# Designing a minibinder against a Dermacoccaceae cupin

The target was a quercetin dioxygenase-like cupin family protein from Dermacoccaceae, possibly a single domain of it.

Target sequence: MKTVRLDDVYPDERERAGESKVGRSALTLKGGGGQTLGQVLLTMNAGSQLADHNNPGEATLLVLSGEVTLGWADGSARLKAGEYTVIPQTKHRLDAHADSVVLLSVARTG

Starting binder sequence: SKYDLSMILTLNPAEEDGGGMFIIDVLVDGKQVKSHIGFINKKTFNRLMKHFPEDASSIAINISEDTYKKLMNAKSDKEALKIVLEVLESQ

Computed backbone of the complex, before any changes:
């Protein structure tokens, strides 16, 4: 992978999210079978969501643009651009309150 | 089933790694109720892409109640993907 300026990919990802039936697009920056680290740039329209799911390992969320809520059974975290959290290893969901771009990082454990 | 049950499978290639990631969204009456996310190797990515129209990054499929229940009860991303492959390759 060459150096990628993330701002350069936002317009195409925003367009793909706007055309999506689920209101989001994903760009795999790193990851494939056999790799420990996965990283996905997730572009979300306001009001879109990634419904309840689990990650296949330890995960973190960084908000690059916009505003989201990470929710799970026992709590939630509302994050704006520049904010970061460790994602709990339990069923969780992500809801975008504004057009948002987030970086999901996953360290696979199995 | 009294409900419209569907899924949307999205694939995104990893540029240099030869594989990629998938997202499976499960929908009831057009509303997302569960998702599965996973990372896959090049072989599996290419196997899934055979079922996609040219230049498409996602496909939407109406699913049976049995497939819906399996996807809702899947314990891992690998299990969910196996269910989807069975649907795609049974056509």
């Amino acid at each position: 992978m060459k150096t990628v300026r993330l701002d350069d990919v936002y317009p195409d990802e925003r367009e793909r999210a706007g055309e999506s039936k689920v209101g989001r697009s994903a760009l795999t920056l790193k990851g494939g079978g056999g790799q420990t680290l996965g990283q996905v740039l997730l572009t979300m329209n306001a009001g879109s969501q990634l419904a309840d799911h689990n990650n296949p390992g330890e995960a973190t969320l960084l908000v690059l643009s916009g505003e989201v809520t990470l929710g799970w059974a026992d709590g939630s975290a509302r994050l704006k651009a520049g904010e970061y959290t460790v994602i709990p290893q339990t069923k969780h969901r992500l809801d975008a309150h504004a057009d948002s771009v987030v970086l999901l990082s996953v360290a696979r454990t199995g | 089933s009294k409900y419209d049950l569907s899924m949307i499978l999205t694939l995104n290639p990893a540029e240099e790694d030869g594989g990629g990631m998938f997202i499976i969204d499960v929908l009831v009456d057009g509303k997302q109720v569960k998702s599965h996310i996973g990372f896959i190797n090049k072989k599996t990515f290419n196997r899934l892409m055979k079922h996609f129209p040219e230049d498409a990054s996602s496909i939407a499929i109406n699913i049976s109640e049995d497939t819906y229940k399996k996807l809702m009860n899947a314990k891992s991303d690998k299990e969910a993907l196996k269910i989807v492959l069975e649907v795609l390759e049974s056509q």

All structures and effects were computed rather than measured, with each effect judged by comparing predicted interfaces.

## 1. Positions 16 and 20

The first mutant changed the binder's glutamate 16 to aspartate and glycine 20 to serine, and the predicted effect was negative. Both positions only grazed the target before and after, but binder Asp17 lost its hydrogen bond to target Gln35. Either change may have disturbed their shared loop region. The starting design remained the baseline.

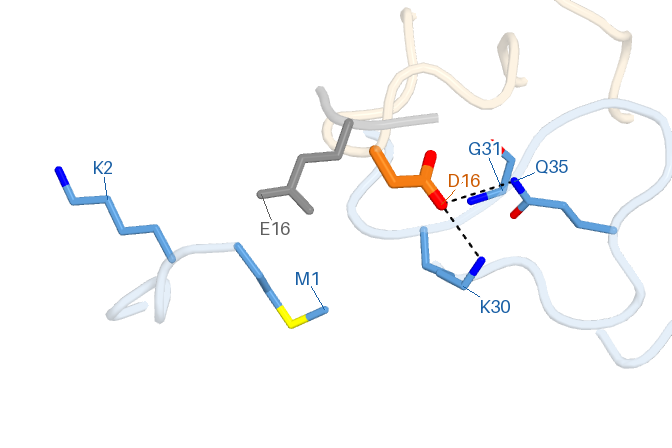
Glutamate 16 to aspartate is shown near target Lys2, Lys30 and Gly31, with the old side chain gray, the new one orange and target residues blue. These views use one predicted model apiece and draw its polar contacts as dashes; the text follows the consensus of the predictions, so the two can differ.

## 2. Positions 17 and 58

Changing aspartate 17 to threonine and serine 58 to glutamate was predicted to strengthen binding. In the binder's loop, Thr17 traded contact with target Gln35 for a hydrogen bond to the Gly31 backbone and packing against Gly32. On the fourth strand, Ser58 had made no steady contact, whereas the longer Glu58 hydrogen-bonded to target Ser20 and the Lys21 backbone. This mutant became the baseline, although it could not show which change mattered.

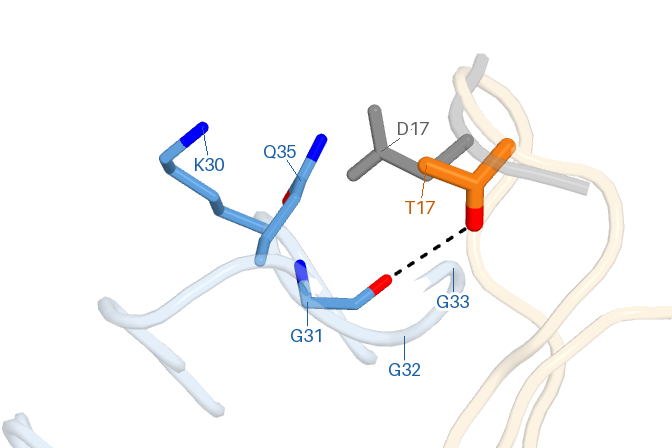
Aspartate 17 to threonine is shown with target Gly31, Gly32 and Gln35.

## 3. Positions 12 and 40

Asparagine 12 to histidine, together with isoleucine 40 to threonine, was predicted to diminish binding. His12 kept the first strand's backbone bond to target Thr28 and added contacts with Ser25 and Ala26, while Thr40 made a backbone bond with target Gly33. However, binder Phe39 lost contact with target Val106, and binder Lys78 approached the similarly charged target Arg108. These shifts may have outweighed the gains, and both changes were dropped.

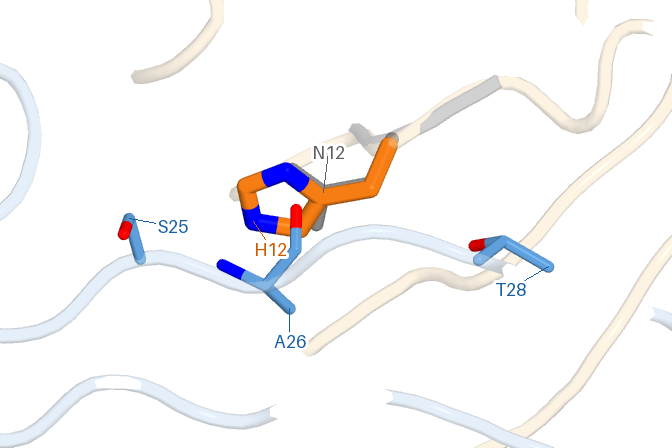
Asparagine 12 to histidine is shown with target Ser25, Ala26 and Thr28.

## 4. Position 35

Serine 35 to tyrosine had a strongly negative predicted effect. On the binder's third strand, Ser35 had rested against target Leu50, hydrogen-bonded to the Ala51 backbone and paired its own backbone with Asp52. Tyr35 touched the whole stretch from Leu50 to His53, but a backbone bond to His53 replaced the original bonds. The ring probably disrupted the pairing, so serine stayed.

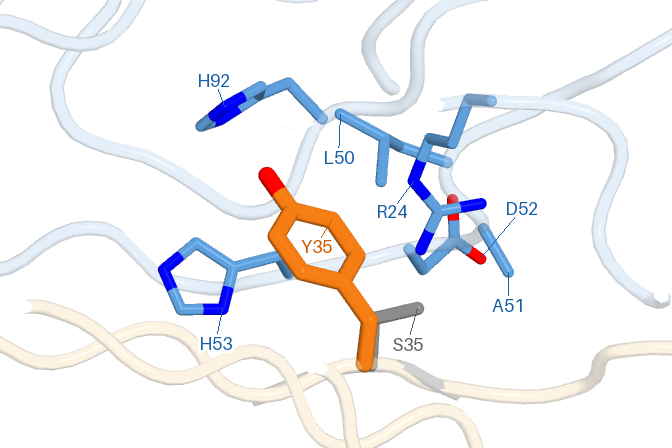
Serine 35 to tyrosine is shown with target Leu50, Ala51, Asp52 and His53.

## 5. Positions 16 and 35

The next mutant combined glutamate 16 to aspartate with serine 35 to lysine and was predicted to weaken binding greatly. It could not be placed reliably on the target, so its contacts were unknown. Ser35 had been far more engaged than Glu16, making lysine the likelier cause, but the changes were not separated. Neither was kept.

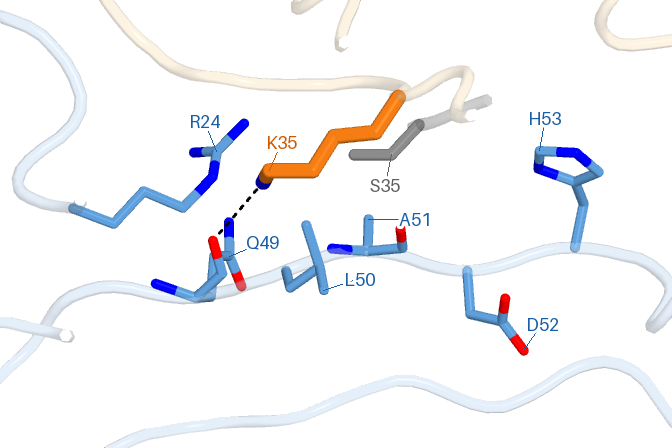
Serine 35 to lysine is shown with target Arg24, Leu50 and Asp52.

## 6. Position 17

Reverting threonine 17 to aspartate left predicted binding essentially unchanged. Asp17 kept the hydrogen bond to the target's Gly31 backbone and exchanged packing on Gly32 for renewed contact with Gln35. Since either polar residue served here, the gain in mutant 2 probably came mainly from Glu58. The baseline retained threonine.

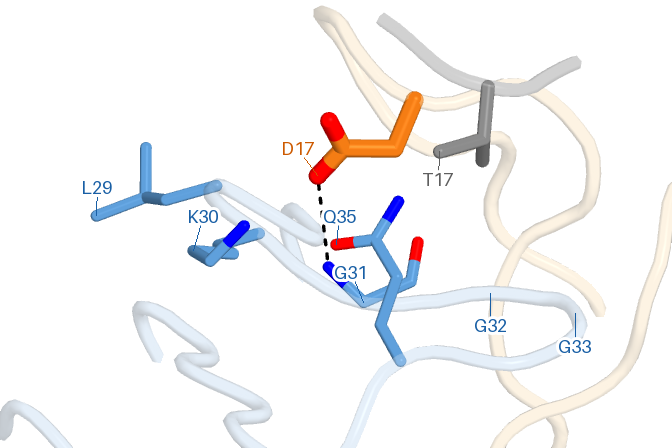
Threonine 17 to aspartate is shown with target Gly31, Gly32 and Gln35.

## 7. Position 25

For aspartate 25 to arginine, the predicted effect was strongly negative. Asp25, on the second strand, had lain against target Val22 and formed a salt bridge with Arg24. The mutant gave no dependable binding geometry, plausibly because reversing the charge turned that attraction into repulsion. Aspartate was retained.

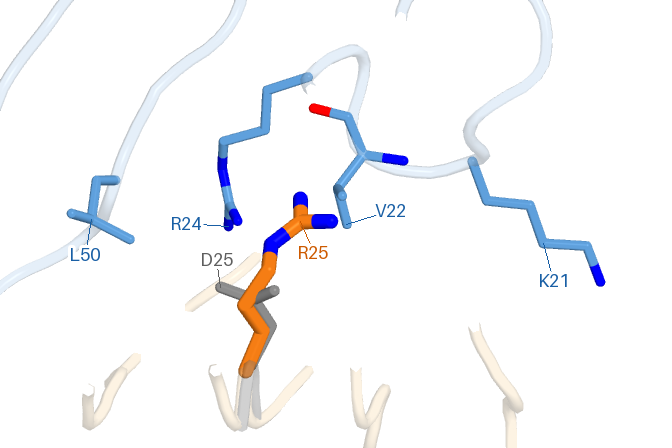
Aspartate 25 to arginine is shown near target Val22 and Arg24, with the mutant laid onto the baseline's pose.

## 8. Position 35

Serine 35 to arginine was predicted to diminish binding sharply. As with lysine, no reliable arrangement emerged to replace serine's contacts with target Leu50, Ala51 and Asp52. This time the change stood alone, suggesting that a long, positive side chain suited the site poorly, perhaps because target Arg24 lay nearby. The baseline stood.

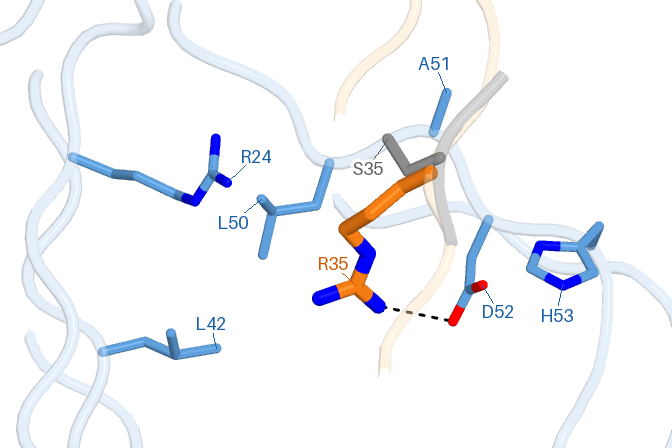
Serine 35 to arginine is shown with target Arg24, Leu50, Ala51 and Asp52.

## 9. Positions 35 and 37

Changing serine 35 to methionine and isoleucine 37 to valine had a neutral predicted effect. Met35 lost the hydrogen bond to target Ala51 but preserved the backbone pairing with Asp52 and nestled against Leu50, Ala51 and His53. The shorter Val37 gave up isoleucine's packing against Leu50 and His53, so a gain and a loss may have cancelled. Length alone apparently did not exclude a residue from position 35, provided it was flexible and uncharged. Neither change was adopted.

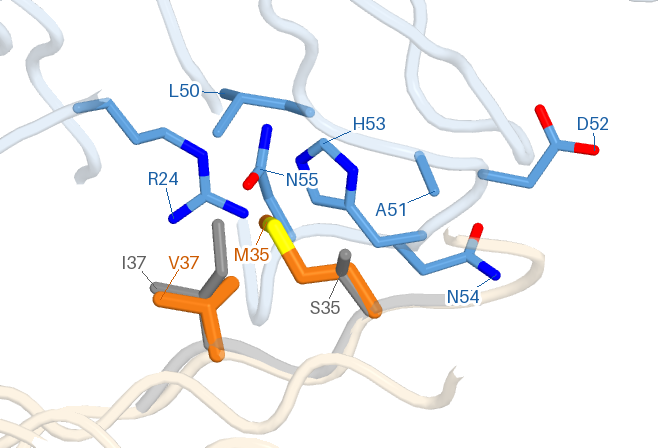
Serine 35 to methionine and isoleucine 37 to valine are shown with target Leu50, Asp52 and His53.

## 10. Position 23

Isoleucine 23 to valine made no appreciable difference to predicted binding. Both second-strand residues only brushed target Arg24 and Leu50, so trimming a carbon presumably cost little, even though binder Met21 lost contact with target Thr28. Isoleucine stayed.

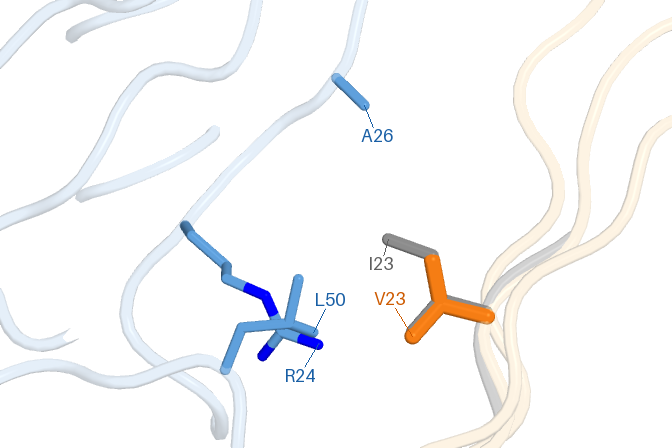
Isoleucine 23 to valine is shown with target Arg24, Ala26 and Leu50.

## 11. Position 12

Asparagine 12 to serine was predicted to boost binding. Ser12 kept asparagine's packing against target Ala26 and its backbone bond to Thr28. It added hydrogen bonds to the backbone of both residues and to the Thr28 side chain, while binder Ile23 settled against target Arg24. The short side chain seemed to hold its hydroxyl at a suitable distance from the target strand. This mutant became the baseline.

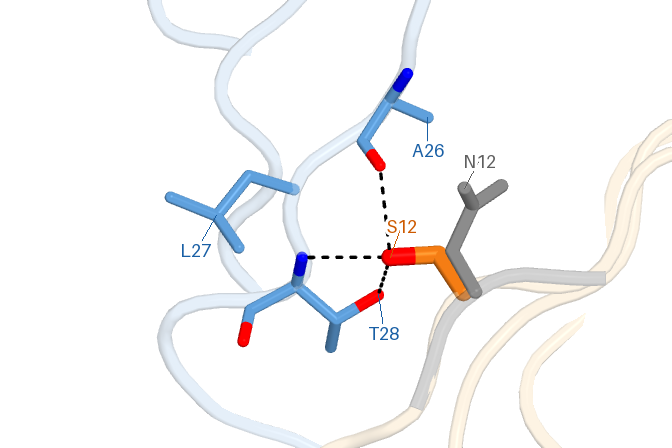
Asparagine 12 to serine is shown with target Ala26, Leu27 and Thr28.

## 12. Position 12

With serine 12 to tyrosine, the predicted effect was strongly negative. Tyr12 lay against target Ser25 and Ala26 and retained the backbone bond to Thr28, but serine's other hydrogen bonds disappeared. Binder Ser35 also lost contact with target Leu50. Tyrosine's hydroxyl probably sat too far out to substitute, and the histidine in mutant 3 was likewise consistent with rings fitting poorly here. Serine was kept.

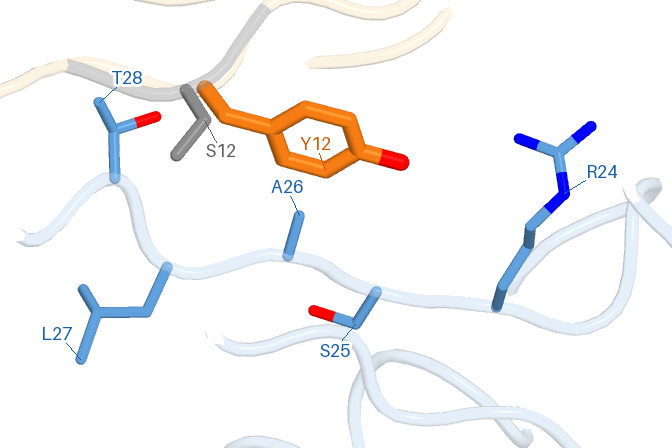
Serine 12 to tyrosine is shown with target Ser25, Ala26 and Thr28.

## 13. Positions 39 and 41

Phenylalanine 39 to tryptophan, paired with asparagine 41 to aspartate, was predicted to leave binding about the same. On the third strand, Trp39 preserved phenylalanine's contacts with target Gly31, Gly38, Val40 and Val106, also reaching Gln39 and hydrogen-bonding to the Lys30 backbone. Loop position 41 only skimmed target Gly33 in either form. The site appeared to accept a larger ring, but the pair brought no net benefit and was set aside.

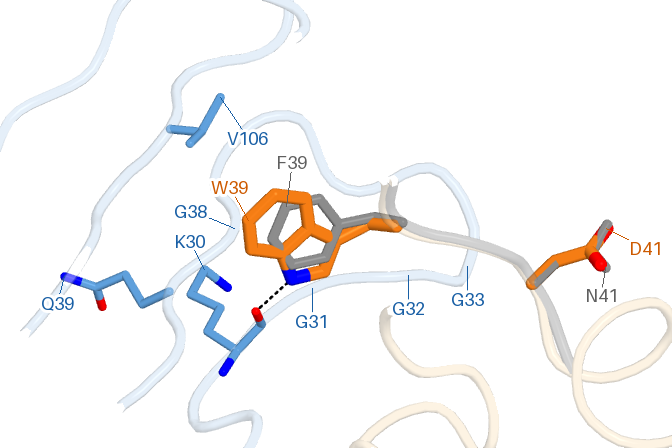
Phenylalanine 39 to tryptophan and asparagine 41 to aspartate are shown with target Lys30, Gly33, Gly38 and Val106.

## 14. Positions 32 and 39

Glutamine 32 to leucine and phenylalanine 39 to isoleucine were together predicted to weaken binding. Leu32, on the third strand, stayed against target Gln49 but exchanged Val22 for Ala51. Ile39 still touched target Gly31 and Gly38 but no longer reached Val40 or Val106. Losing this hydrophobic contact was a plausible cause, though the change at 32 could also have contributed. Both were discarded.

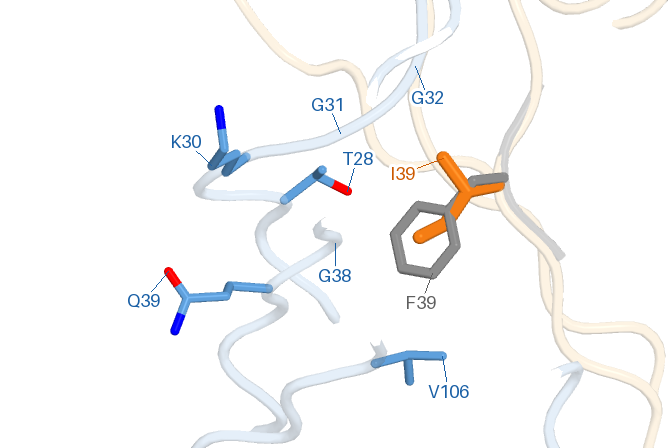
Phenylalanine 39 to isoleucine is shown with target Gly31, Gly38 and Val106.

## 15. Position 21

The predicted effect of methionine 21 to lysine was negative. Both residues reached from the second strand to target Val40, but lysine brought a charge to that nonpolar contact, which may have been costly. Binder Ile23 and Ser35 also lost their packing against target Arg24 and Leu50, respectively. Methionine remained.

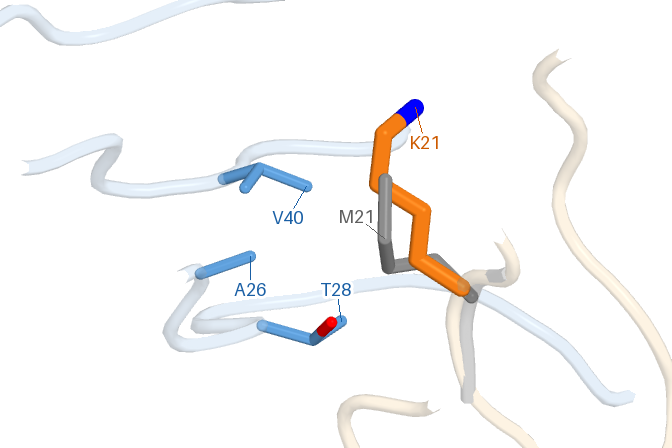
Methionine 21 to lysine is shown with target Ala26, Thr28 and Val40.

## 16. Positions 34 and 60

Lysine 34 to valine with alanine 60 to valine produced no clear shift in predicted binding. Position 34 stayed in marginal contact with target Ala51 and Asp52, while Val60, on the fourth strand, made firmer contact with target Lys21 than alanine had. The added packing apparently counted for little, and the baseline was unchanged.

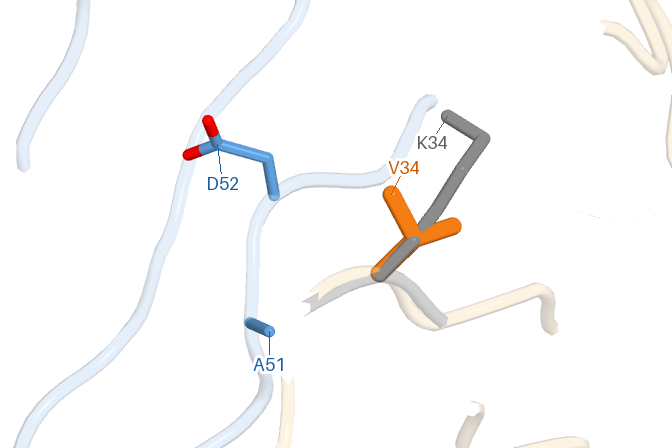
Lysine 34 to valine is shown with target Ala51 and Asp52.

## The final design

The best design was mutant 11, which carried asparagine 12 to serine, aspartate 17 to threonine and serine 58 to glutamate. Its interface was modelled with confidence, and it was predicted to bind far more strongly than the starting design.

Final binder sequence: SKYDLSMILTLSPAEETGGGMFIIDVLVDGKQVKSHIGFINKKTFNRLMKHFPEDASEIAINISEDTYKKLMNAKSDKEALKIVLEVLESQ

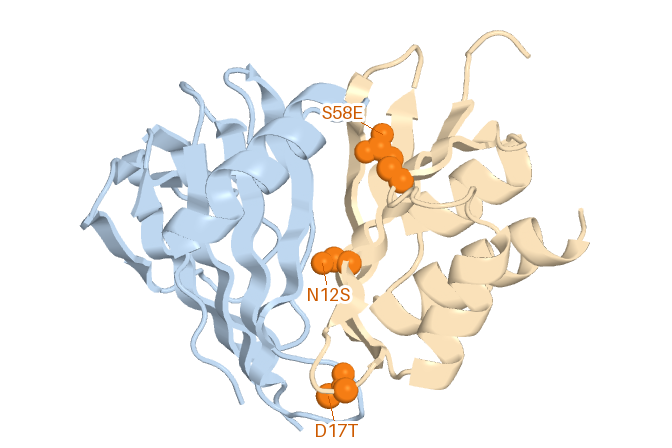
The final complex is shown with the target pale blue, the binder pale orange and the side chains that differ from the start as orange spheres.

## What the target wanted from a binder

The predictions favored well-placed polar groups: a small hydroxyl at binder position 12 beside target Ala26 and Thr28, an acid at 25 facing Arg24, and glutamate at 58 reaching Ser20 and Lys21. At 35 they favored preserving the backbone pairing with target Asp52, using serine or possibly methionine.

Nonpolar contacts completed the modelled interface, with binder Met21 against target Val40, Ile37 against Leu50 and His53, and an aromatic ring at 39 reaching Val40 and Val106. Position 17 accepted threonine or aspartate, and the changes tried at 23, 34, 41 and 60 appeared tolerable.

The predictions disfavored tyrosine at 12 or 35, positive charge at 21, 25 or 35, and probably loss of the ring at 39. Touching more of the target was not enough, particularly when it came at the expense of existing hydrogen bonds.